Antibody Fv variants against an anti-sigma factor antagonist

The target is an anti-sigma factor antagonist, or possibly one domain of it, from unclassified Syntrophobacteraceae.

Target sequence: MKINELKNDNVVILELEGRLDSSSLSDIESRLPGLIASGEQNILLDFSRLDYINSAGLRVLILAGKQLRKTGGRIVLCSMQEYIKEVFDISGFSNFFKILGSQSEALEAFR

Starting Fv, with the heavy chain (HC) and light chain (LC) each numbered sequentially: VH: EVQLVESGGGLVQPGGSLRLSCATSGFTPGPHADSWVRQPPGKALEWLGFIVGSSSKSTTEYSASVKGRFSISRDNSQSILYLQMNTLRAEDSATYYCARIEASINQFKYWGQGTSVTVSS VL: DIVMTQSPSSLAVSAGEKVTMSCKSSQSLDDDDFDNKFLAWYQQKPGQSPKLLIYWISNRYSGVPDRFTGSGSGTDFTLTINGVQAEDLAVYYCKQGPLLVTFGGGTKLELK

Co-folded model of the target and the binder:
């Protein structure tokens, strides 16, 4: 899995590429908590190039979201392929995350 | 009109392999979340795993009891769900059901009628 | 994995009686922040596939008679049938989870 990190004003953007599963979690599992611990309050995850996710990947996102809530921050997800969105829907975690159609739409949500 | 129909069950020797099919019909096009659930004779239901998407773009999860031995896939049209069972054991003898999750309630709304697998020497 | 324990394993009752059956999870299913309570009940009549009765602990699925009531929280859940009828002869399973699913061992309901 590749992660492209960008910053737009006060929003950290992580563009995910490839797979989010047990064999590919190490980078995001360290990077997300690290960003939050360093004081980042606004995190945007772009799923446009993510083509696989399982329960291990979902768990990492949930834990990061919980950590952000404790510090008053927020996490927004965007650009999911339809079947990736379905995994969030059947897991019941769609209610936890704000999930938007595009990166530009998601950036507006932080303003 | 919504139907799931399992097939491919039968008698197989320990250590053997078997592929089950689940034909789906009456559903709208789109990503679907499907599971296999088995039931040994006279025993409880056991969830085996799920798939969302197709065999080329999908996410899967498996129960610990079958992980590494079983795999779930779907054809490109998303009309047939498969369960590939390898390294079969006597404890794998069961009726195998396919089921589809209704996402709005997060539950198995639709079930097939099951296909029987017997693993016996 | 979350273990679901059902009790009793079987019940024998007369038609019209009220029955309760228990389902206990090895971990709390409560989550105030983002999870719903993904406890469900399924009915399986002899020779048939399972059928959804109750989802989200207490919501009756479409077409399920009012005599079926789900309740509970945390680790302790109950299915109640108020006025058992002959067509209720079945095994009842509780189930947790949308993703890593586990079923209870079942409670068999019989009529005397």
């Amino acid at each position: 899995m590749k992660i492209n990190e960008l910053k737009n004003d006060n929003v950290v953007i992580l563009e995910l590429e490839g797979r989010l599963d047990s064999s590919s979690l190490s980078d995001i599992e360290s990077r997300l908590p690290g960003l939050i611990a360093s004081g980042e309050q606004n995190i945007l995850l772009d799923f446009s190039r993510l083509d696989y996710i399982n329960s291990a990947g979902l768990r990492v996102l949930i834990l990061a979201g919980k950590q952000l809530r404790k510090t008053g921050g927020r996490i927004v997800l965007c650009s999911m392929q339809e079947y990736i969105k379905e995994v969030f829907d059947i897991s019941g975690f769609s209610n936890f995350f704000k999930i938007l159609g595009s990166q530009s739409e998601a950036l507006e949500a932080f303003r | 009109e919504v139907q799931l129909v399992e097939s491919g069950g039968g008698l197989v020797q320990p250590g053997g392999s078997l592929r089950l099919s689940c034909a789906t019909s009456g559903f709208t096009p789109g990503p679907h979340a499907d599971s296999w659930v088995r039931q040994p004779p006279g025993k409880a239901l056991e969830w085996l795993g799920f798939i969302v998407g197709s065999s080329s773009k999908s996410t899967t999860e498996y129960s610990a009891s079958v992980k590494g031995r079983f795999s779930i896939s779907r054809d490109n049209s998303q009309s047939i769900l498969y369960l590939q069972m390898n390294t079969l054991r006597a404890e794998d003898s069961a009726t195998y059901y396919c089921a589809r999750i209704e996402a709005s309630i997060n539950q198995f709304k639709y079930w097939g009628q099951g296909t029987s697998v017997t693993v016996s020497s | 994995d979350i273990v679901m324990t059902q009790s009793p394993s079987s019940l024998a009752v007369s038609a019209g009686e009220k029955v309760t059956m228990s389902c206990k999870s090895s971990q709390s299913l409560d989550d105030d922040d983002f999870d719903n309570k993904f406890l469900a009940w399924y009915q399986q009549k002899p020779g048939q596939s399972p059928k959804l009765l109750i989802y989200w602990i207490s919501n009756r699925y479409s077409g399920v008679p009012d005599r079926f009531t789900g309740s509970g929280s945390g680790t302790d859940f109950t299915l109640t049938i108020n006025g058992v009828q002959a067509e209720d002869l079945a095994v009842y399973y509780c189930k947790q989870g949308p993703l890593l699913v586990t079923f209870g061992g079942g409670t068999k309901l019989e009529l005397k």

All structures and effects on binding described here are computed, not measured.

LC L29D, in CDR-L1, gives a large predicted loss against the starting design. Neither leucine nor aspartate keeps steady contact with the target, although HC E61 stops packing against target N54. The cause may be indirect, since a charge replacing a hydrophobic side chain could unsettle an already acidic loop. The starting design remains the baseline.

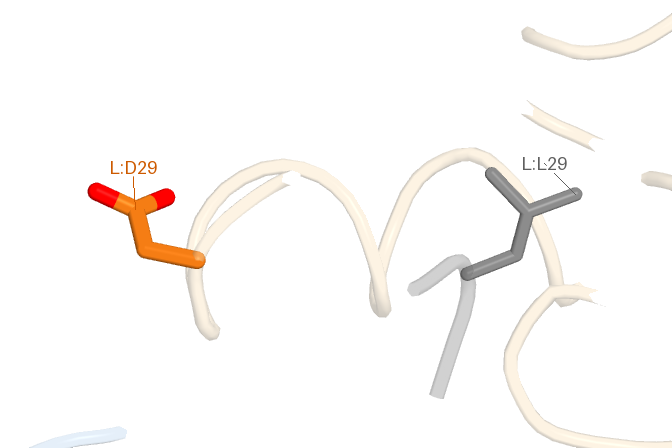
LC L29D with the old binder laid onto the new pose, the old side chain gray and the new one orange; target residues, blue in close-ups, are too distant to be drawn. Here and below, any dashes link polar atoms that lie close in one sampled model; only those that persist from model to model count as bonds in the text.

HC N106R, in CDR-H3, leaves predicted affinity about the same. The asparagine hydrogen-bonds to the backbone of target I90, whereas the arginine bonds to the backbone of target D89 and rests against I90. Elsewhere, HC E61 loses its hydrogen bond to target N54, and LC P98 and L99 no longer pack against target S91. The gains and losses may cancel, and the substitution is not kept.

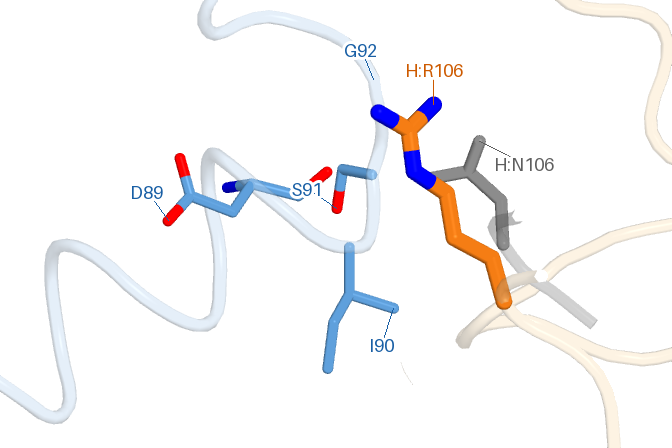
HC N106R beside target D89, I90, S91 and G92.

HC H32Y, in CDR-H1, outperforms the baseline in silico. The histidine has no steady target contact, and the tyrosine only grazes target I90. Meanwhile HC E61, a framework residue, trades its hydrogen bond with target N54 for one with the backbone of target S55. So little direct contact suggests that the larger ring helps by supporting its loop or adjusting how the Fv sits. This variant becomes the baseline.

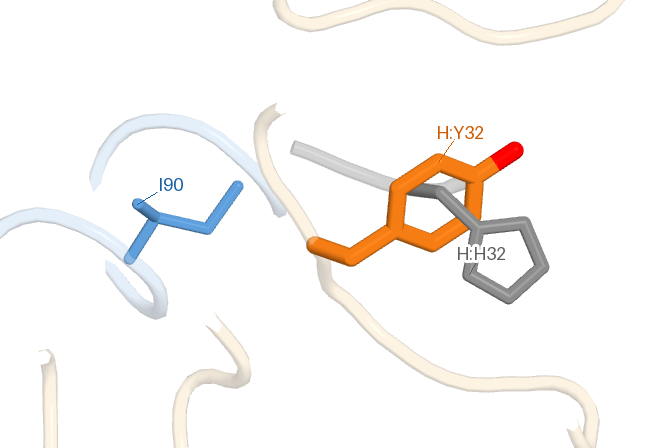
HC H32Y near target I90, with the old binder laid onto the new pose.

Combining LC F34Y in CDR-L1 with LC P98R in CDR-L3 lowers predicted affinity sharply. In the baseline, F34 lies against target I62, K66, F93 and F96, and P98 against target S91. The variant has no reliable modelled pose, so its contacts cannot be described. A hydroxyl could be awkward on that largely hydrophobic patch, and arginine could be too bulky beside S91, but the effects cannot be separated. Both substitutions are dropped.

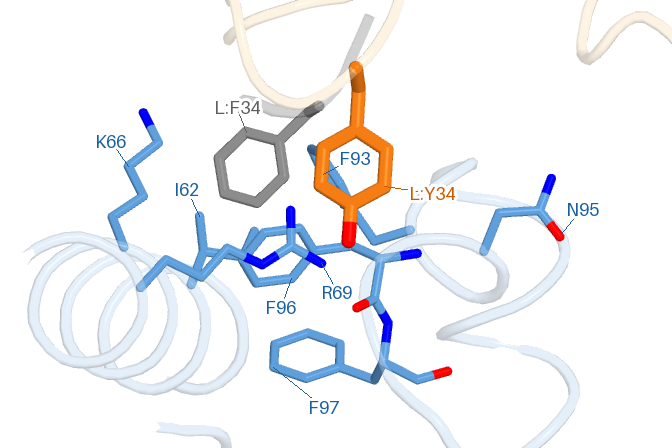
LC F34Y with the variant laid onto the earlier design's pose, among target I62, K66, R69, F93, N95, F96 and F97.

LC L29D, now on the baseline carrying HC Y32, underperforms in silico. The aspartate brushes target K66, where leucine has no steady contact, and HC P31 loses its packing against target E86. Any attraction to the lysine appears insufficient. With losses in both backgrounds, leucine probably matters to the shape of CDR-L1, and it stays.

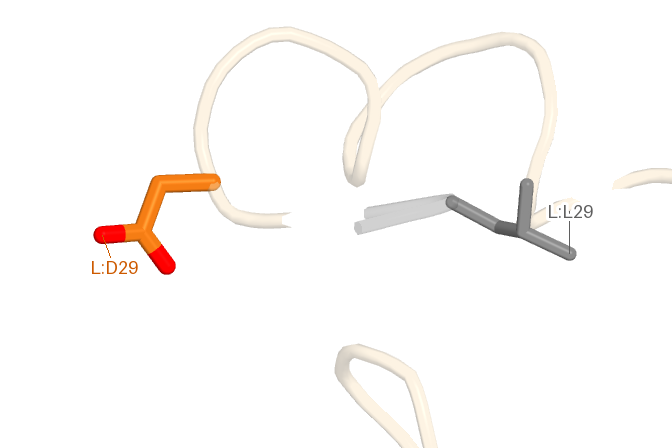
LC L29D with the old binder laid onto the new pose and no target residue near enough to be drawn.

The CDR-H2 pair HC V52D and HC K57Q produces a predicted loss. V52 sits against E86, V87 and I90 on a target helix, while aspartate keeps only faint contact with V87 and I90. Glutamine preserves the lysine's packing against target Y83 and also reaches target D51, and LC L99 gains contact with target S55. A carboxylate is a plausible misfit among hydrophobic side chains and next to a glutamate, though the lost positive charge at HC 57 may also contribute. Neither substitution is retained.

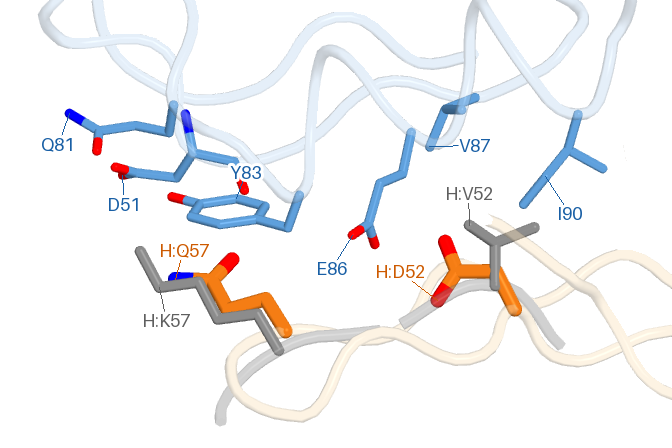
HC V52D and HC K57Q with target D51, Q81, Y83, E86, V87 and I90.

With HC S58I, also in CDR-H2, predicted affinity is lower. Serine lightly touches target Y52 and Y83, and isoleucine only Y52, so the added hydrophobic bulk finds no real packing. LC F38 gains contact with target F93, while HC P31 loses target E86. The loop may prefer a small residue here, and the baseline keeps its serine.

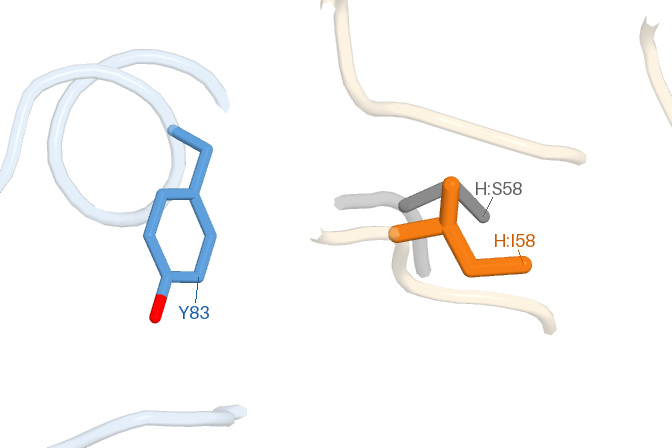
HC S58I near target Y83.

LC F34M makes no appreciable difference in silico. Methionine keeps the phenylalanine's packing against target I62, F93 and F96 and gives up target K66. This suggests that the patch accepts a flexible hydrophobic side chain about as well as an aromatic ring. The baseline is unchanged.

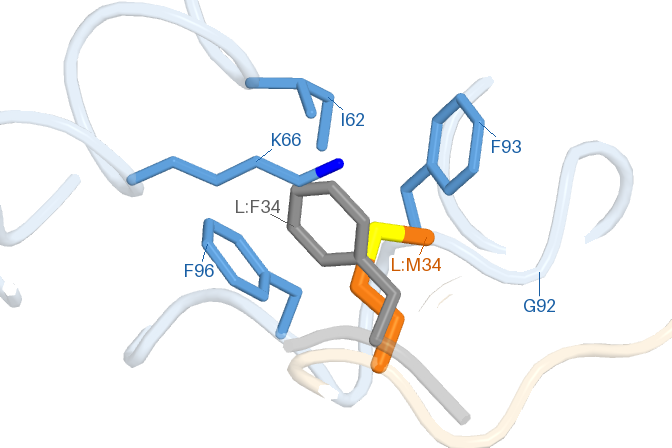
LC F34M among target I62, K66, G92, F93 and F96.

HC Y32E underperforms the baseline in silico. The tyrosine's light touch on target I90 disappears, and glutamate makes no steady contact. HC P31 and A103 lose their packing against target E86 and D89, respectively, although HC I101 gains target I90 and LC L99 gains target S55. A negative charge may be unwelcome near this acidic helix, and the ring's possible support for the loop is gone as well. Y32 is retained.

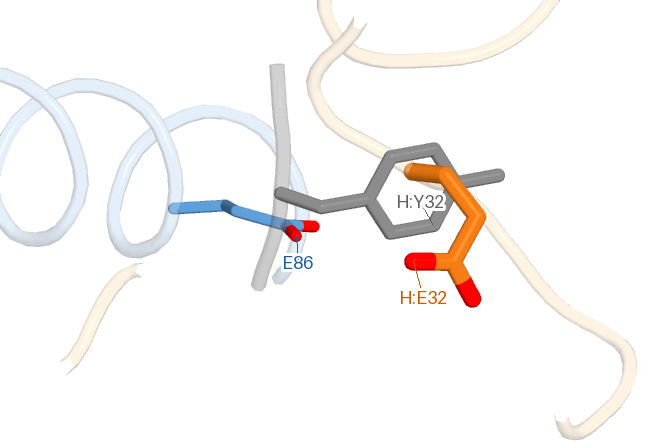
HC Y32E near target E86, with the old binder laid onto the new pose.

Together, HC G53P and HC K57S in CDR-H2 bring a large predicted loss. Glycine skims target Y83 and E86, and proline only E86. Serine lacks the lysine's reach to target Y83 and merely grazes target Y52. HC V52 also loses target E86, while LC F38 picks up target F93. Proline may distort the loop and serine may leave Y83 uncovered, but neither is tested alone. The pair is discarded.

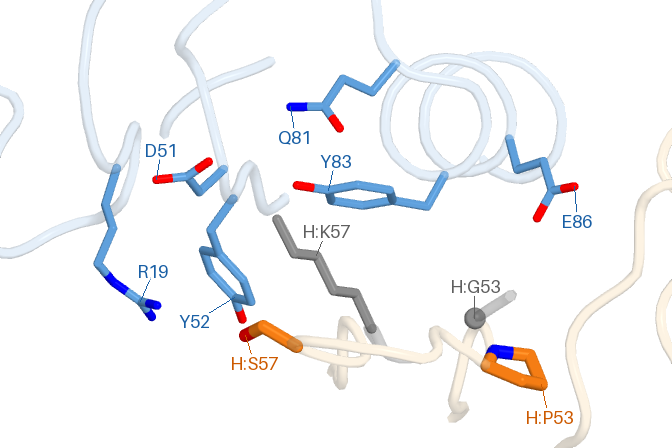
HC G53P and HC K57S with target R19, D51, Y52, Q81, Y83 and E86.

For LC P98E, predicted affinity is much lower. Glutamate packs against target S91 as proline does, but HC V52 loses target E86 and HC A103 loses target D89. A charged group beside the backbone carbonyls at the end of this target helix may be poorly accommodated, shifting the heavy chain's grip. The substitution is not carried forward.

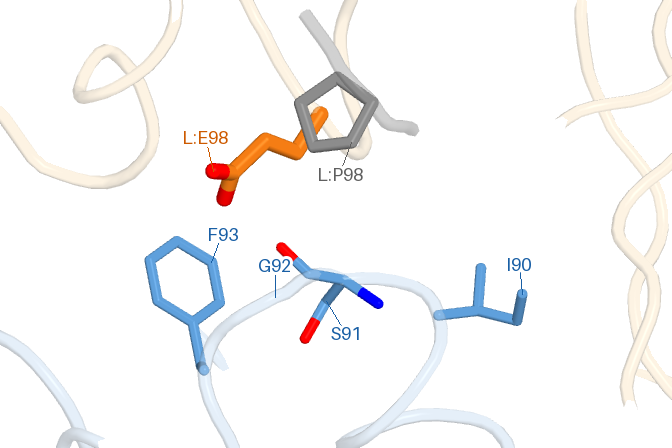
LC P98E beside target I90, S91, G92 and F93.

LC L100T, in CDR-L3, yields neither a predicted gain nor a loss. Leucine packs against target S55, while threonine instead hydrogen-bonds to target R59. The polar contact seems to be worth about as much as the packing it replaces, so the baseline keeps L100.

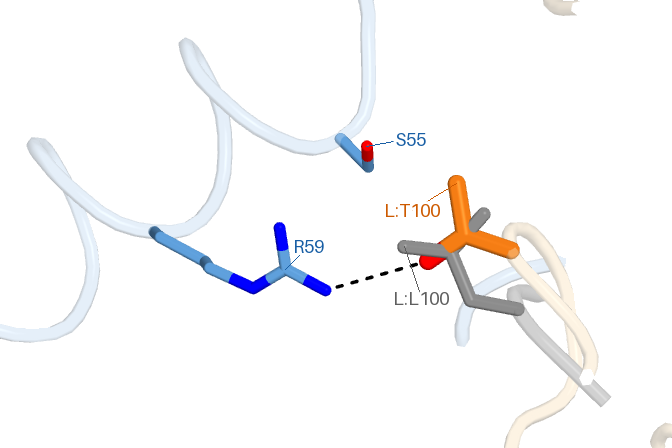
LC L100T with target S55 and R59.

LC F34L in CDR-L1 and LC V101N in CDR-L3 together give a predicted gain. Leucine stays on target F93 and F96 but no longer reaches target I62 or K66. Position 101 has no steady target contact as either valine or asparagine. The contacts do not explain the improvement, and neither substitution can be credited alone. As with methionine, the target phenylalanines appear to accept an aliphatic partner. Both substitutions enter the baseline.

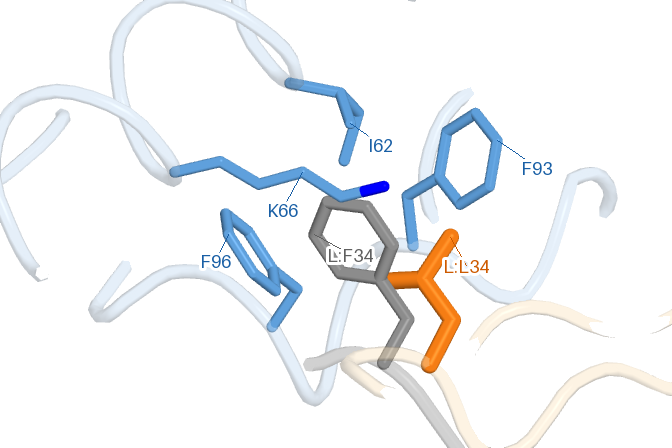
LC F34L with target I62, K66, F93 and F96.

LC P98T raises predicted affinity. Threonine preserves the proline's packing against target S91 and adds a hydrogen bond to that residue's backbone. Unlike glutamate or arginine, it is compact and uncharged, and unlike proline it can donate a hydrogen bond, which probably suits this helix end. The variant becomes the new baseline.

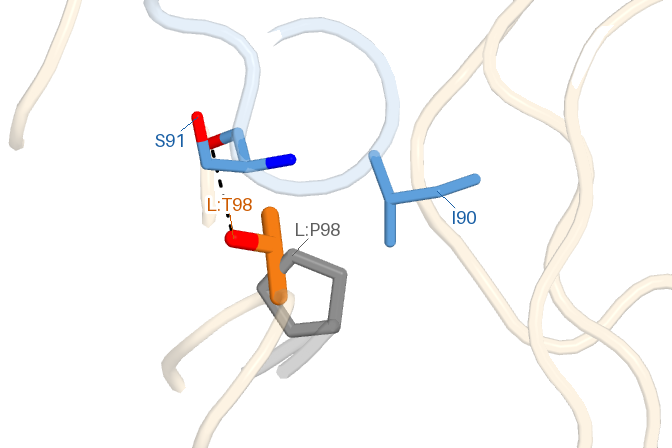
LC P98T beside target I90 and S91.

HC S58N in CDR-H2 with LC D33P in CDR-L1 underperforms by a wide margin in silico. The original residues make only glancing contact, S58 with target Y52 and D33 with target R69, and the variant cannot be placed on the target with confidence. Proline might disrupt CDR-L1, or asparagine might disturb CDR-H2 at a position where isoleucine also fares poorly. The cause is unresolved, and neither is kept.

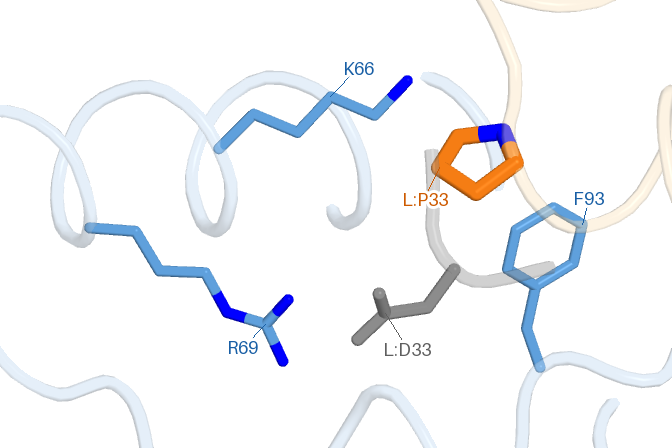
LC D33P with the variant laid onto the earlier design's pose, near target K66, R69 and F93.

HC N106L leaves predicted affinity essentially level. In this baseline the asparagine hydrogen-bonds to the backbone of target D89 and I90, and leucine replaces those bonds with packing against I90. HC P31 shifts from target D89 to I90, HC K57 gains a hydrogen bond to target Q81, and LC D33 meets target F96. In exchange, HC A103 loses target D89 and LC F38 loses target F93. As with arginine, the position appears tolerant, and N106 stays.

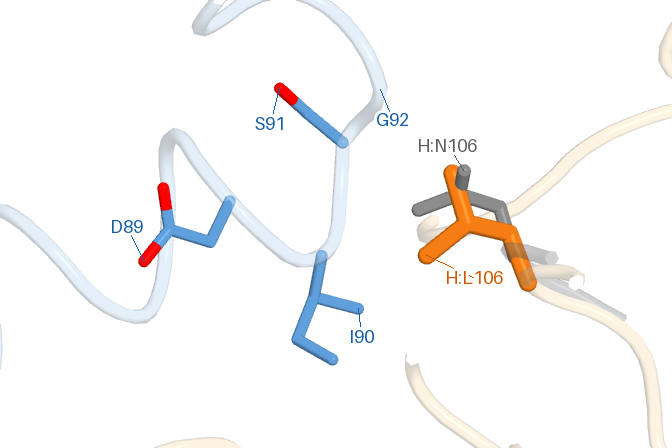
HC N106L beside target D89, I90, S91 and G92.

The best design overall carries HC H32Y with LC F34L, P98T and V101N. Its modelled interface is confident, and it far outperforms the starting design in silico.

Final sequence: VH: EVQLVESGGGLVQPGGSLRLSCATSGFTPGPYADSWVRQPPGKALEWLGFIVGSSSKSTTEYSASVKGRFSISRDNSQSILYLQMNTLRAEDSATYYCARIEASINQFKYWGQGTSVTVSS VL: DIVMTQSPSSLAVSAGEKVTMSCKSSQSLDDDDLDNKFLAWYQQKPGQSPKLLIYWISNRYSGVPDRFTGSGSGTDFTLTINGVQAEDLAVYYCKQGTLLNTFGGGTKLELK

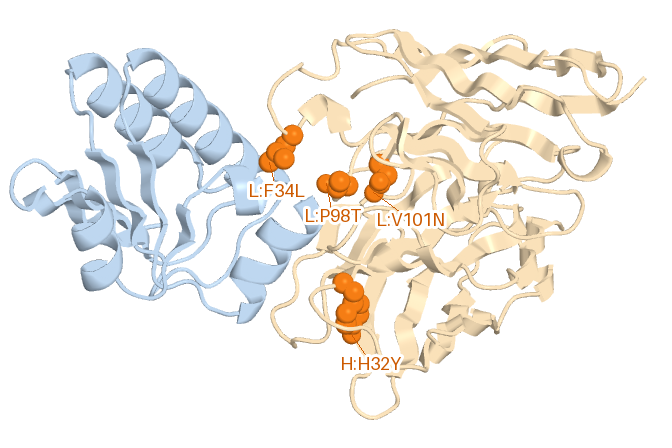
The whole final complex, with the target pale blue, the binder pale orange and the side chains that differ from the start as orange spheres.

On the target helix running from Y83 to S91, the predictions favor compact, mostly nonpolar partners: HC P31 against E86 and D89, HC A33 against I90, HC V52 against E86 and V87, HC A103 against D89, and LC L99 against V87, I90 and S91. The long side chain of HC K57 covers target Y83, and tyrosine is preferred at HC 32 despite little direct contact. At the helix end, a small neutral hydrogen-bond donor at LC 98 suits target S91, while HC 106 accepts asparagine, arginine or leucine.

On one flank, target F93 and F96 are well served by a hydrophobic residue at LC 34, leucine in the best design, with LC F38 against target G92 and F93. On the other, HC T59, T60 and E61 hydrogen-bond along target Y52 to S55, though these positions are never varied.

The predictions disfavor acidic residues at LC 29, LC 98 and HC 32, and isoleucine at HC 58. With less certainty, because each is tested only in a pair, they also argue against aspartate at HC 52, replacing HC K57 or LC D33, proline at HC 53, asparagine at HC 58, and tyrosine at LC 34 combined with arginine at LC 98.